The target is a Cro/Cl family transcriptional regulator from Pseudomonas.

Target sequence: MSLHAYIKALDRAALDDLARRCQTTAGQLKQIAYGNRRANAGLAINLERETGGQVACEELRPDIDWAYLRQSNKDTRQ

Starting antibody Fv (heavy chain H: and light chain L:, each numbered sequentially; target residues take no prefix): VH: QVQLVQSGAEVKKPGASVKVSCKAFGYTFTDRAMHWVRQAPGQGLEWVGWIIPDDGDTNYAQKFQGRVTMTRDTSISTAYMELSRLRSDDTAVYYCARPRPGENHIGIWGQGTMVTVSS VL: DIQMTQSPSSVSASVGDRVTIACRASESVNDDLNWYQQRPGKAPQLLIYAADKLQSGVPSRFSGSGSGTDFTLTINSLQPEDFATYYCQQSYDEPITFGGGTKLEIK

The predicted pose of the binder on its target:
């Protein structure tokens, strides 16, 4: 799901809460959703986590090799 | 195919206003911001500002504050830029341009609208 | 505001030459740096985004490099259609700012 579609379904209170949980602002989420700004990798991770996977890192940052990172991270947990 | 089609060339006198239109095709108009960029003859590119068509929110470069107004009509997928109190150094080609989702770059440009301000 | 300084302002070259164009930001823009080609009488077209990523349909003779404040566009083996003006642009922060342009002319 795109970030745009996800946040458009939220009321203002829910949007503000998502922004707070992602350590950003509703304004920044809006700028990213409409294509004025790119999420950094940390925010992409926060958005995937806080949307329960509905907005994926791959959607926000298709330029980053997330597949590699997901595989190598499982070895770190041991 | 995504396309931005702008209104025709304008000739204006100093002190007048101009309103340039930009009609969007091939995507949902309210899903993306619309930027305006101008280029004086023989000169570089200058960002004017953006509008978010979904709610009408705008941001203007400080140089244009008080003289530029960006609006839209979502029923016809059209963005507008109005520049008032024109002067000769406002002579330029005015472009509308749209960013791509997932990237923060302007990927799609209109054909440009020449605005000539002469006495 | 983040100022973008492009050099050179113009360059004369021949078909088959290699050309390098520099762009410097007044403060770090990470990799939020884009390159545009503008042919006479036409709108700009995106060539490179995120400093080094080739836009779909752009020939592989174009490449971008750099991060932070110093960036380079390289054109290997110039073709007749490459004679145009090139602009860098940062999208890291508002206001969005462009370099002054580099006009690439036939020698």
């Amino acid at each position: 799901m795109s970030l745009h579609a996800y946040i458009k379904a939220l009321d203002r209170a829910a949007l503000d809460d998502l922004a707070r949980r992602c350590q950003t602002t509703a304004g920044q989420l809006k700028q990213i959703a409409y294509g004025n700004r790119r999420a950094n990798a940390g925010l992409a991770i926060n958005l995937e986590r806080e949307t329960g996977g509905q907005v994926a890192c791959e959607e926000l940052r298709p330029d980053i090799d997330w597949a590699y990172l997901r595989q190598s991270n499982k070895d770190t947990r041991q | 195919q995504v396309q931005l089609v702008q209104s025709g060339a304008e000739v204006k006198k100093p002190g007048a206003s101009v309103k340039v239109s930009c009609k969007a095709f091939g995507y949902t108009f309210t899903d993306r911001a619309m930027h305006w960029v101008r280029q004086a003859p023989g000169q570089g590119l200058e960002w004017v500002g953006w509008i978010i068509p979904d709610d009408g929110d705008t941001n203007y470069a400080q140089k244009f504050q008080g003289r530029v107004t960006m609006t839209r009509d979502t029923s016809i997928s059209t963005a507008y830029m109005e520049l008032s109190r024109l002067r000769s150094d406002d002579t330029a080609v005015y472009y509308c341009a749209r960013p791509r989702p997932g990237e923060n770059h302007i990927g799609i440009w209109g054909q440009g609208t020449m605005v000539t301000v002469s006495s | 505001d983040i100022q973008m300084t492009q050099s050179p302002s113009s360059v004369s070259a021949s078909v088959g030459d290699r050309v390098t164009i520099a762009c410097r930001a007044s403060e770090s823009v990470n990799d939020d740096l884009n390159w545009y080609q503008q042919r006479p009488g036409k709108a700009p077209q995106l060539l490179i985004y995120a400093a080094d990523k080739l836009q779909s349909g752009v020939p592989s003779r174009f490449s971008g490099s750099g991060s932070g404040t110093d960036f380079t566009l390289t054109i290997n083996s110039l073709q007749p259609e490459d004679f145009a003006t090139y602009y860098c642009q940062q999208s890291y922060d508002e206001p969005i700012t462009f370099g002054g342009g580099t006009k690439l002319e036939i020698k």

All structures and effects described here were obtained by computation, and none was measured in an experiment.

Against the target, the first candidate, H:G102N/H:E103Q, was predicted to perform better than the starting design. In CDR-H3, H:Gly102 had only grazed Arg38, Glu59, Leu60 and Pro62, and H:Glu103 had done little more at Gly35 and Pro62. H:Asn102 formed a backbone-to-backbone hydrogen bond with Ile32, hydrogen-bonded to Glu59 and rested against Leu60. H:Gln103 bonded to the Leu60 backbone and lay against Pro62, while H:Ala33 gained packing with Tyr34. Neutral amides can both donate and accept hydrogen bonds, which plausibly suited this acidic stretch, although neither change was tested alone. This candidate became the reference, the design on which further changes were made.

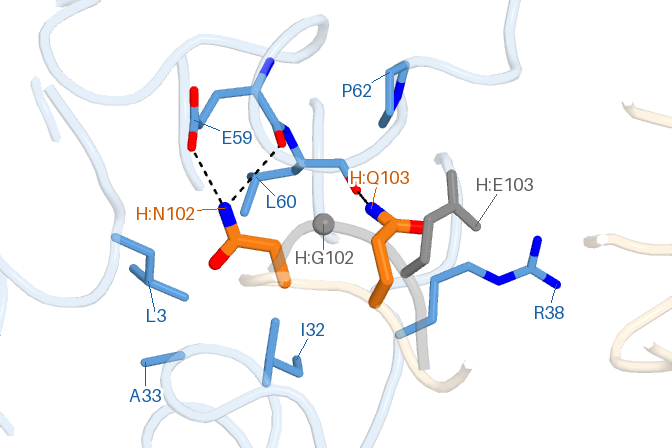
H:G102N/H:E103Q near Ile32, Glu59, Leu60 and Pro62, with old side chains in gray, new ones in orange and target residues in blue. Dashes in these pictures mark polar contacts in a single prediction; a bond that most other predictions lack is treated as absent in the text.

The H:D57Y candidate's predicted affinity was far lower than that of the reference. H:Asp57, in CDR-H2, had formed a salt bridge with Lys30 on a target helix. With tyrosine there, the antibody could not be placed reliably on the target, so no new contacts could be read. Trading a charge partner of Lys30 for a bulky neutral ring was a likely cause.

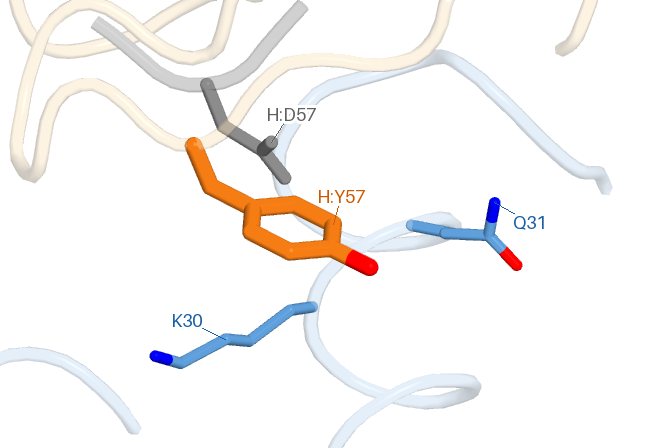
H:D57Y beside the target's Lys30 and Gln31.

With H:W50Q/H:Q103S, the modelled complex seemed more loosely bound than the reference. H:Trp50 in CDR-H2 had covered Gln31 and Asn36, whereas glutamine offered only a hydrogen bond to Asn36. The short H:Ser103 gave up Leu60 and Pro62 and merely brushed Gly35. H:Asn102 also lost its Ile32 bond and Leu60 packing, and H:Ala33 its packing with Tyr34. A new salt bridge between L:Asp93 and Arg37 apparently could not make up for shrinking two interface side chains at once.

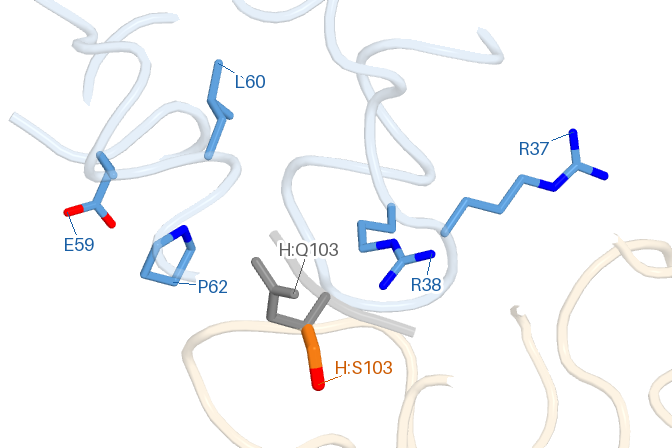
H:Q103S with the target's Glu59, Leu60 and Pro62.

The next change was H:D54Y, and the computed outcome for binding was a decline. H:Asp54 in CDR-H2 had made a salt bridge with Lys8 while both hydrogen-bonding to and leaning on Tyr34. Tyrosine still touched both residues but made neither polar interaction. H:Asp31 picked up a salt bridge with Lys8 and a hydrogen bond to His4, yet the candidate still trailed the reference, suggesting that a small acid fitted position 54 better than an aromatic ring.

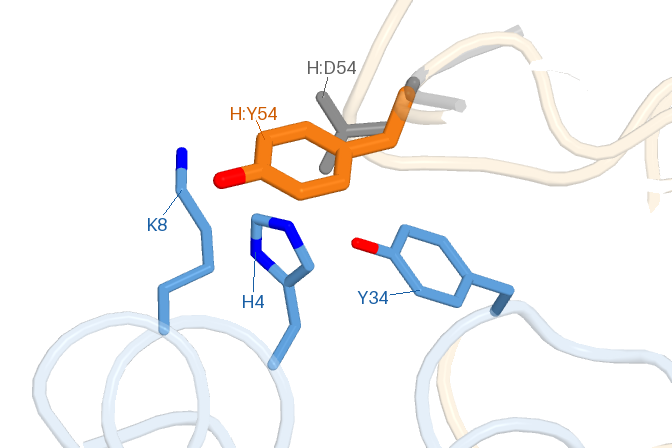
H:D54Y among the target's His4, Lys8 and Tyr34.

H:I52V was likely a setback for predicted binding. H:Ile52 in CDR-H2 had spanned Lys30 and Tyr34, but valine, one carbon smaller, reached only Tyr34. The salt bridges from H:Asp55 and H:Asp57 to Lys30 disappeared too, although H:Asp31 gained a hydrogen bond to His4. The isoleucine may have held the flexible lysine where both acids could reach it, an example of how nonpolar packing can support charge pairing.

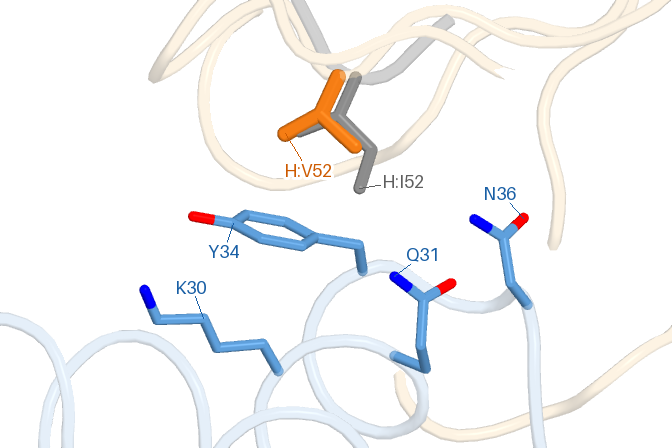
H:I52V next to the target's Lys30 and Tyr34.

Against the target, the H:D31W/L:Y49N form was predicted to perform worse than the reference. In CDR-H1, tryptophan lay against His4 just as aspartate had, so its larger surface found no new partner. Light-chain position 49, in the framework, had no lasting target contact with either residue. Elsewhere, H:Asn102 lost its backbone bond to Ile32, but the contacts did not reveal which change was responsible.

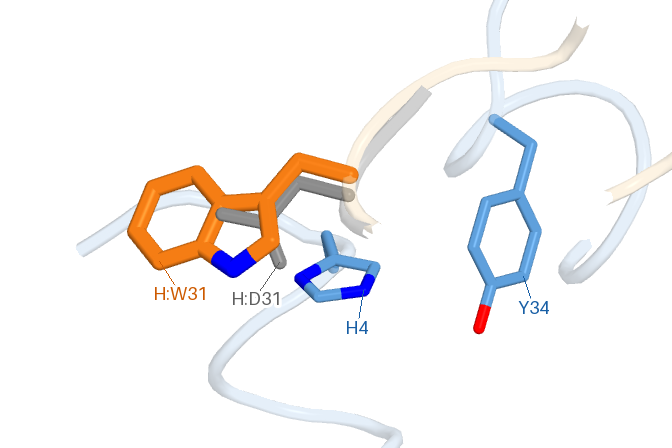
H:D31W with the target's His4 and Tyr34.

The computed affinity of the H:D31K/H:P99S candidate fell far below that of the reference. H:Asp31 had rested on His4, and H:Pro99 in CDR-H3 on Gly35; the changed antibody gave no trustworthy binding arrangement. Lysine may have been unwelcome near His4 and Lys8, or serine may have loosened a loop that proline had stiffened. The two possibilities could not be separated.

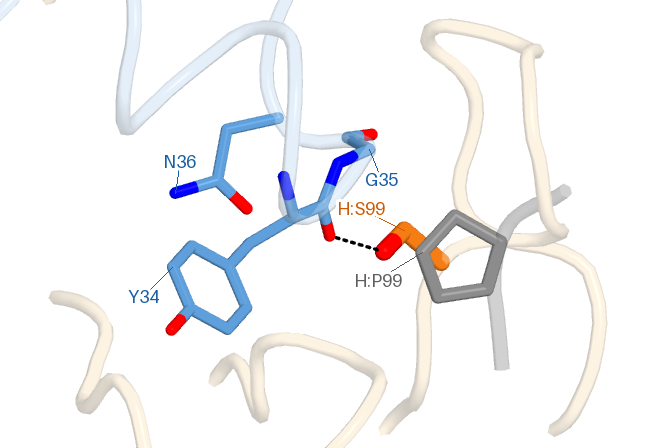
H:P99S alongside the target's Tyr34, Gly35 and Asn36.

With H:T30Y/L:K53N, the complex was predicted to be much more loosely bound. In the reference, H:Thr30 in CDR-H1 only skimmed His4 and Tyr34, while L:Lys53 in CDR-L2 lay against Asp63. The candidate's position on the target was too uncertain to interpret. Crowding by the tyrosine and loss of a positive charge near Asp63 were both possible explanations.

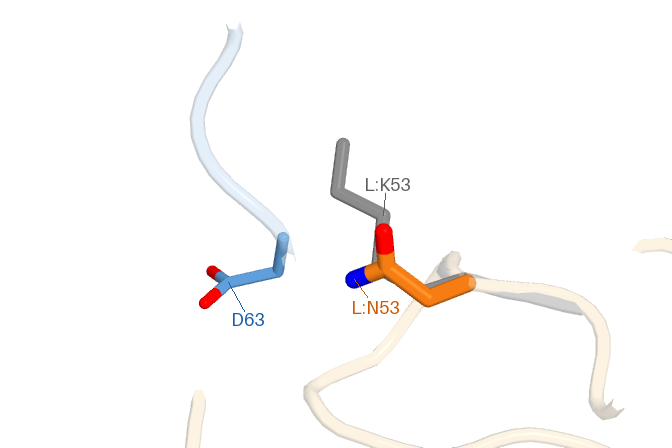
L:K53N near the target's Asp63, with the candidate laid onto the reference's pose.

Two changes were then made in CDR-H3, H:N102D/H:N104I, and predicted binding declined. H:Asp102 kept none of the asparagine's contacts with Ile32, Glu59 and Leu60. H:Ile104 retained the packing against Arg37 and Arg38 and added Gly35, but the antibody shifted on the target. H:Gln103 lost hold of Leu60 and Pro62, and H:Ala33 lost its packing with Tyr34. Because aspartate is nearly the same shape as asparagine, repulsion from Glu59 was a reasonable suspect, though the isoleucine may have contributed.

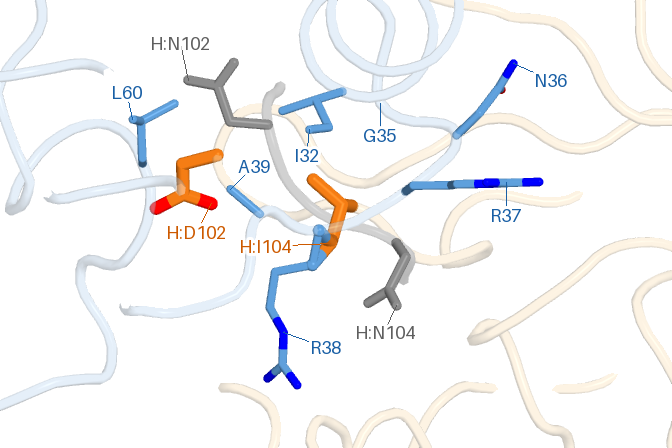
H:N102D/H:N104I with the target's Ile32, Gly35, Arg37, Arg38 and Leu60.

H:D57E/L:Q55H was likely an improvement in modelled binding. H:Glu57 preserved the salt bridge that aspartate had made with Lys30, while position 55 in CDR-L2 had no steady contact before or after. Unlike the earlier tyrosine, glutamate kept the negative charge, and its extra reach may have eased the pairing. An indirect effect of the histidine could not be excluded, and both changes were carried into the new reference.

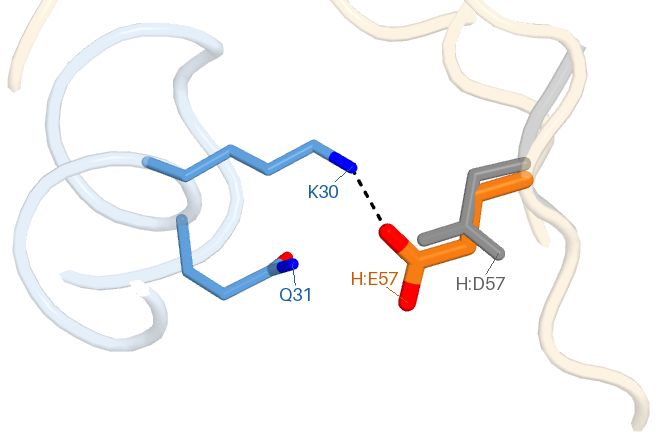
H:D57E beside the target's Lys30 and Gln31.

Against the target, the L:I96L form was predicted to perform about on a par with the reference. Neither isoleucine nor leucine at this CDR-L3 position engaged the target consistently, so exchanging these similar nonpolar residues presumably disturbed little. The change was not kept.

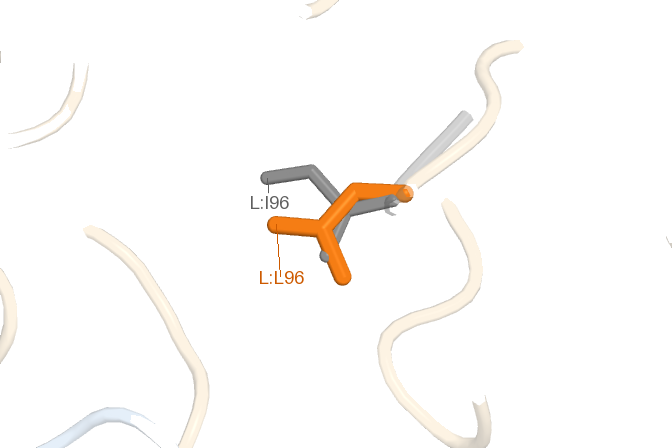
L:I96L, with no target residue close enough to be drawn.

The H:G107D candidate's affinity was computed to be higher than that of the reference. Neither glycine nor aspartate at this CDR-H3 position made a stable target contact, and packing was actually lost between H:Gln103 and Pro62 and between L:Ala50 and Asp63. The contacts therefore did not explain the gain. The candidate became the reference.

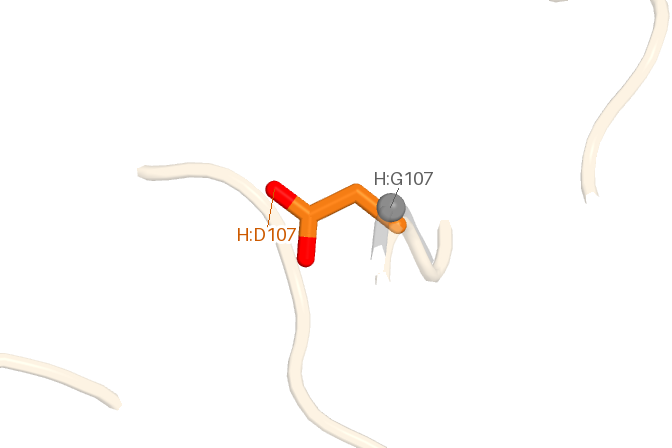
H:G107D, with no target residue within drawing range.

With H:P99A/H:P101E, the modelled complex seemed far more loosely bound. In CDR-H3, H:Ala99 sat against Gly35 as proline had. H:Pro101 had lightly touched Ile32, Ala33 and Gly35 of the target, whereas H:Glu101 brought a negative charge close to Glu59. Repulsion probably played a part, and removing two prolines may also have made the loop less rigid.

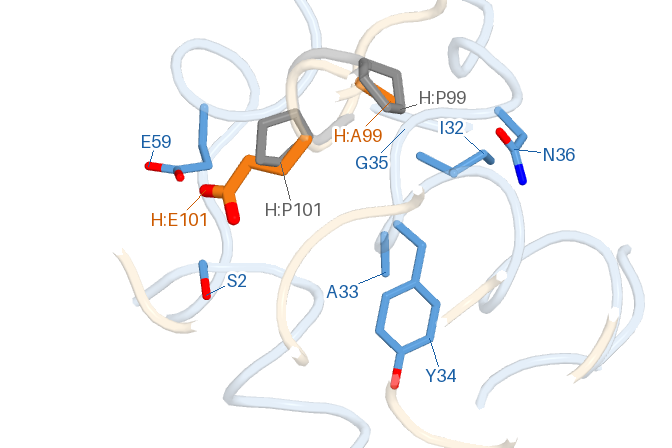
H:P99A/H:P101E near the target's Ile32, Ala33, Gly35 and Glu59.

Another change in CDR-H3, H:N104Y, brought a decline in predicted binding. H:Asn104 had nestled against Arg37 and Arg38, while tyrosine met Asn36 and Arg37 instead. The ring may have been too large to sit as asparagine did. Losing Arg38 could not be a general explanation for this position, since the earlier isoleucine candidate had kept that contact.

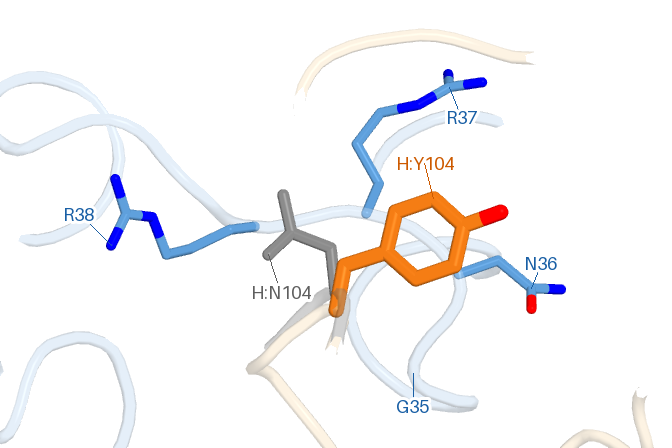
H:N104Y by the target's Asn36, Arg37 and Arg38.

H:Q103E/L:P95S was likely a large setback for predicted binding. H:Gln103 had hydrogen-bonded to the Leu60 backbone, whereas glutamate lost that bond and placed its charge near Asp63. Position 95 in CDR-L3 had no persistent target contact either way, and a new salt bridge from L:Glu94 to Arg37 did not rescue the candidate. The result again suggested repulsion at the acidic stretch, although the lost proline may also have mattered.

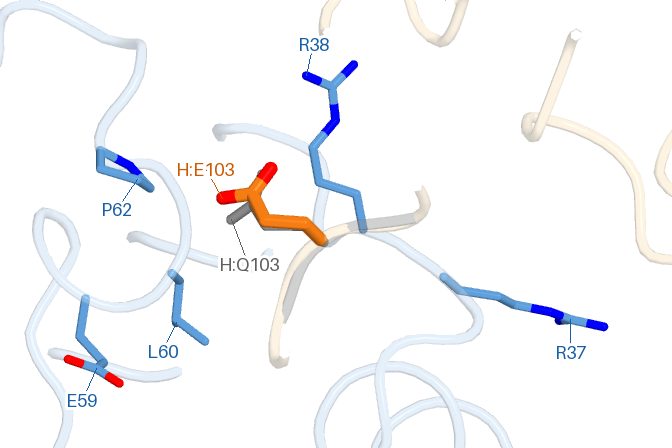
H:Q103E with the target's Glu59, Leu60 and Pro62.

The best design overall combined H:G102N/H:E103Q, H:D57E/L:Q55H and H:G107D. It was predicted to bind far better than the starting design, and its interface was modelled with moderate confidence.

Final sequence: VH: QVQLVQSGAEVKKPGASVKVSCKAFGYTFTDRAMHWVRQAPGQGLEWVGWIIPDDGETNYAQKFQGRVTMTRDTSISTAYMELSRLRSDDTAVYYCARPRPNQNHIDIWGQGTMVTVSS VL: DIQMTQSPSSVSASVGDRVTIACRASESVNDDLNWYQQRPGKAPQLLIYAADKLHSGVPSRFSGSGSGTDFTLTINSLQPEDFATYYCQQSYDEPITFGGGTKLEIK

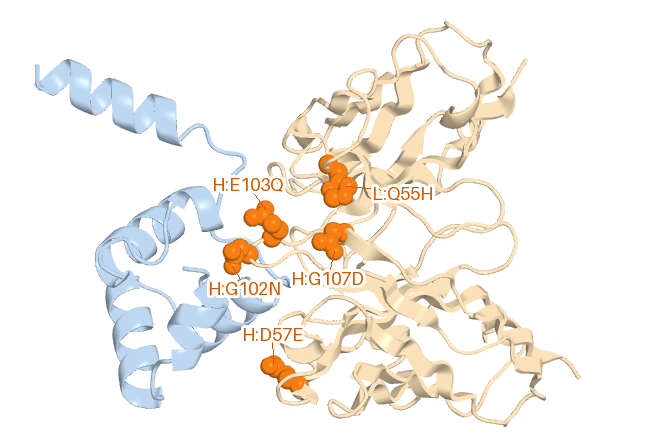
The whole final complex, with the target in pale blue, the antibody in pale orange and side chains that differ from the start as orange spheres.

For this target, the predictions favored an acidic CDR-H2 facing the helical lysines: H:Asp54 at Lys8, and H:Asp55 and H:Glu57 at Lys30, with H:Glu57 also hydrogen-bonding to Gln31 in the final model. Beside these acids they favored substantial nonpolar side chains, H:Ile52 against Lys30 and Tyr34 and H:Trp50 against Gln31 and Asn36. In CDR-H3, the preferred design had neutral amides at H:Asn102, H:Gln103 and H:Asn104, which together engaged Ile32, Glu59, Leu60, Arg37 and Arg38, and it retained H:Pro99 and H:Pro101. The hydrogen bonds from H:Ala33 to Tyr34 and H:His35 to Asn36, and the salt bridges from L:Asp31 and L:Asp32 to Arg38, also supported the modelled interface, though those positions were never varied.

The predictions disfavored tyrosine in place of the acids at heavy-chain positions 54 and 57, a smaller side chain at 52 and a bulky ring at 104. They also disfavored every candidate that put an acid at heavy-chain positions 101 to 103, facing the stretch from Glu59 to Asp63, although each of those carried a second change.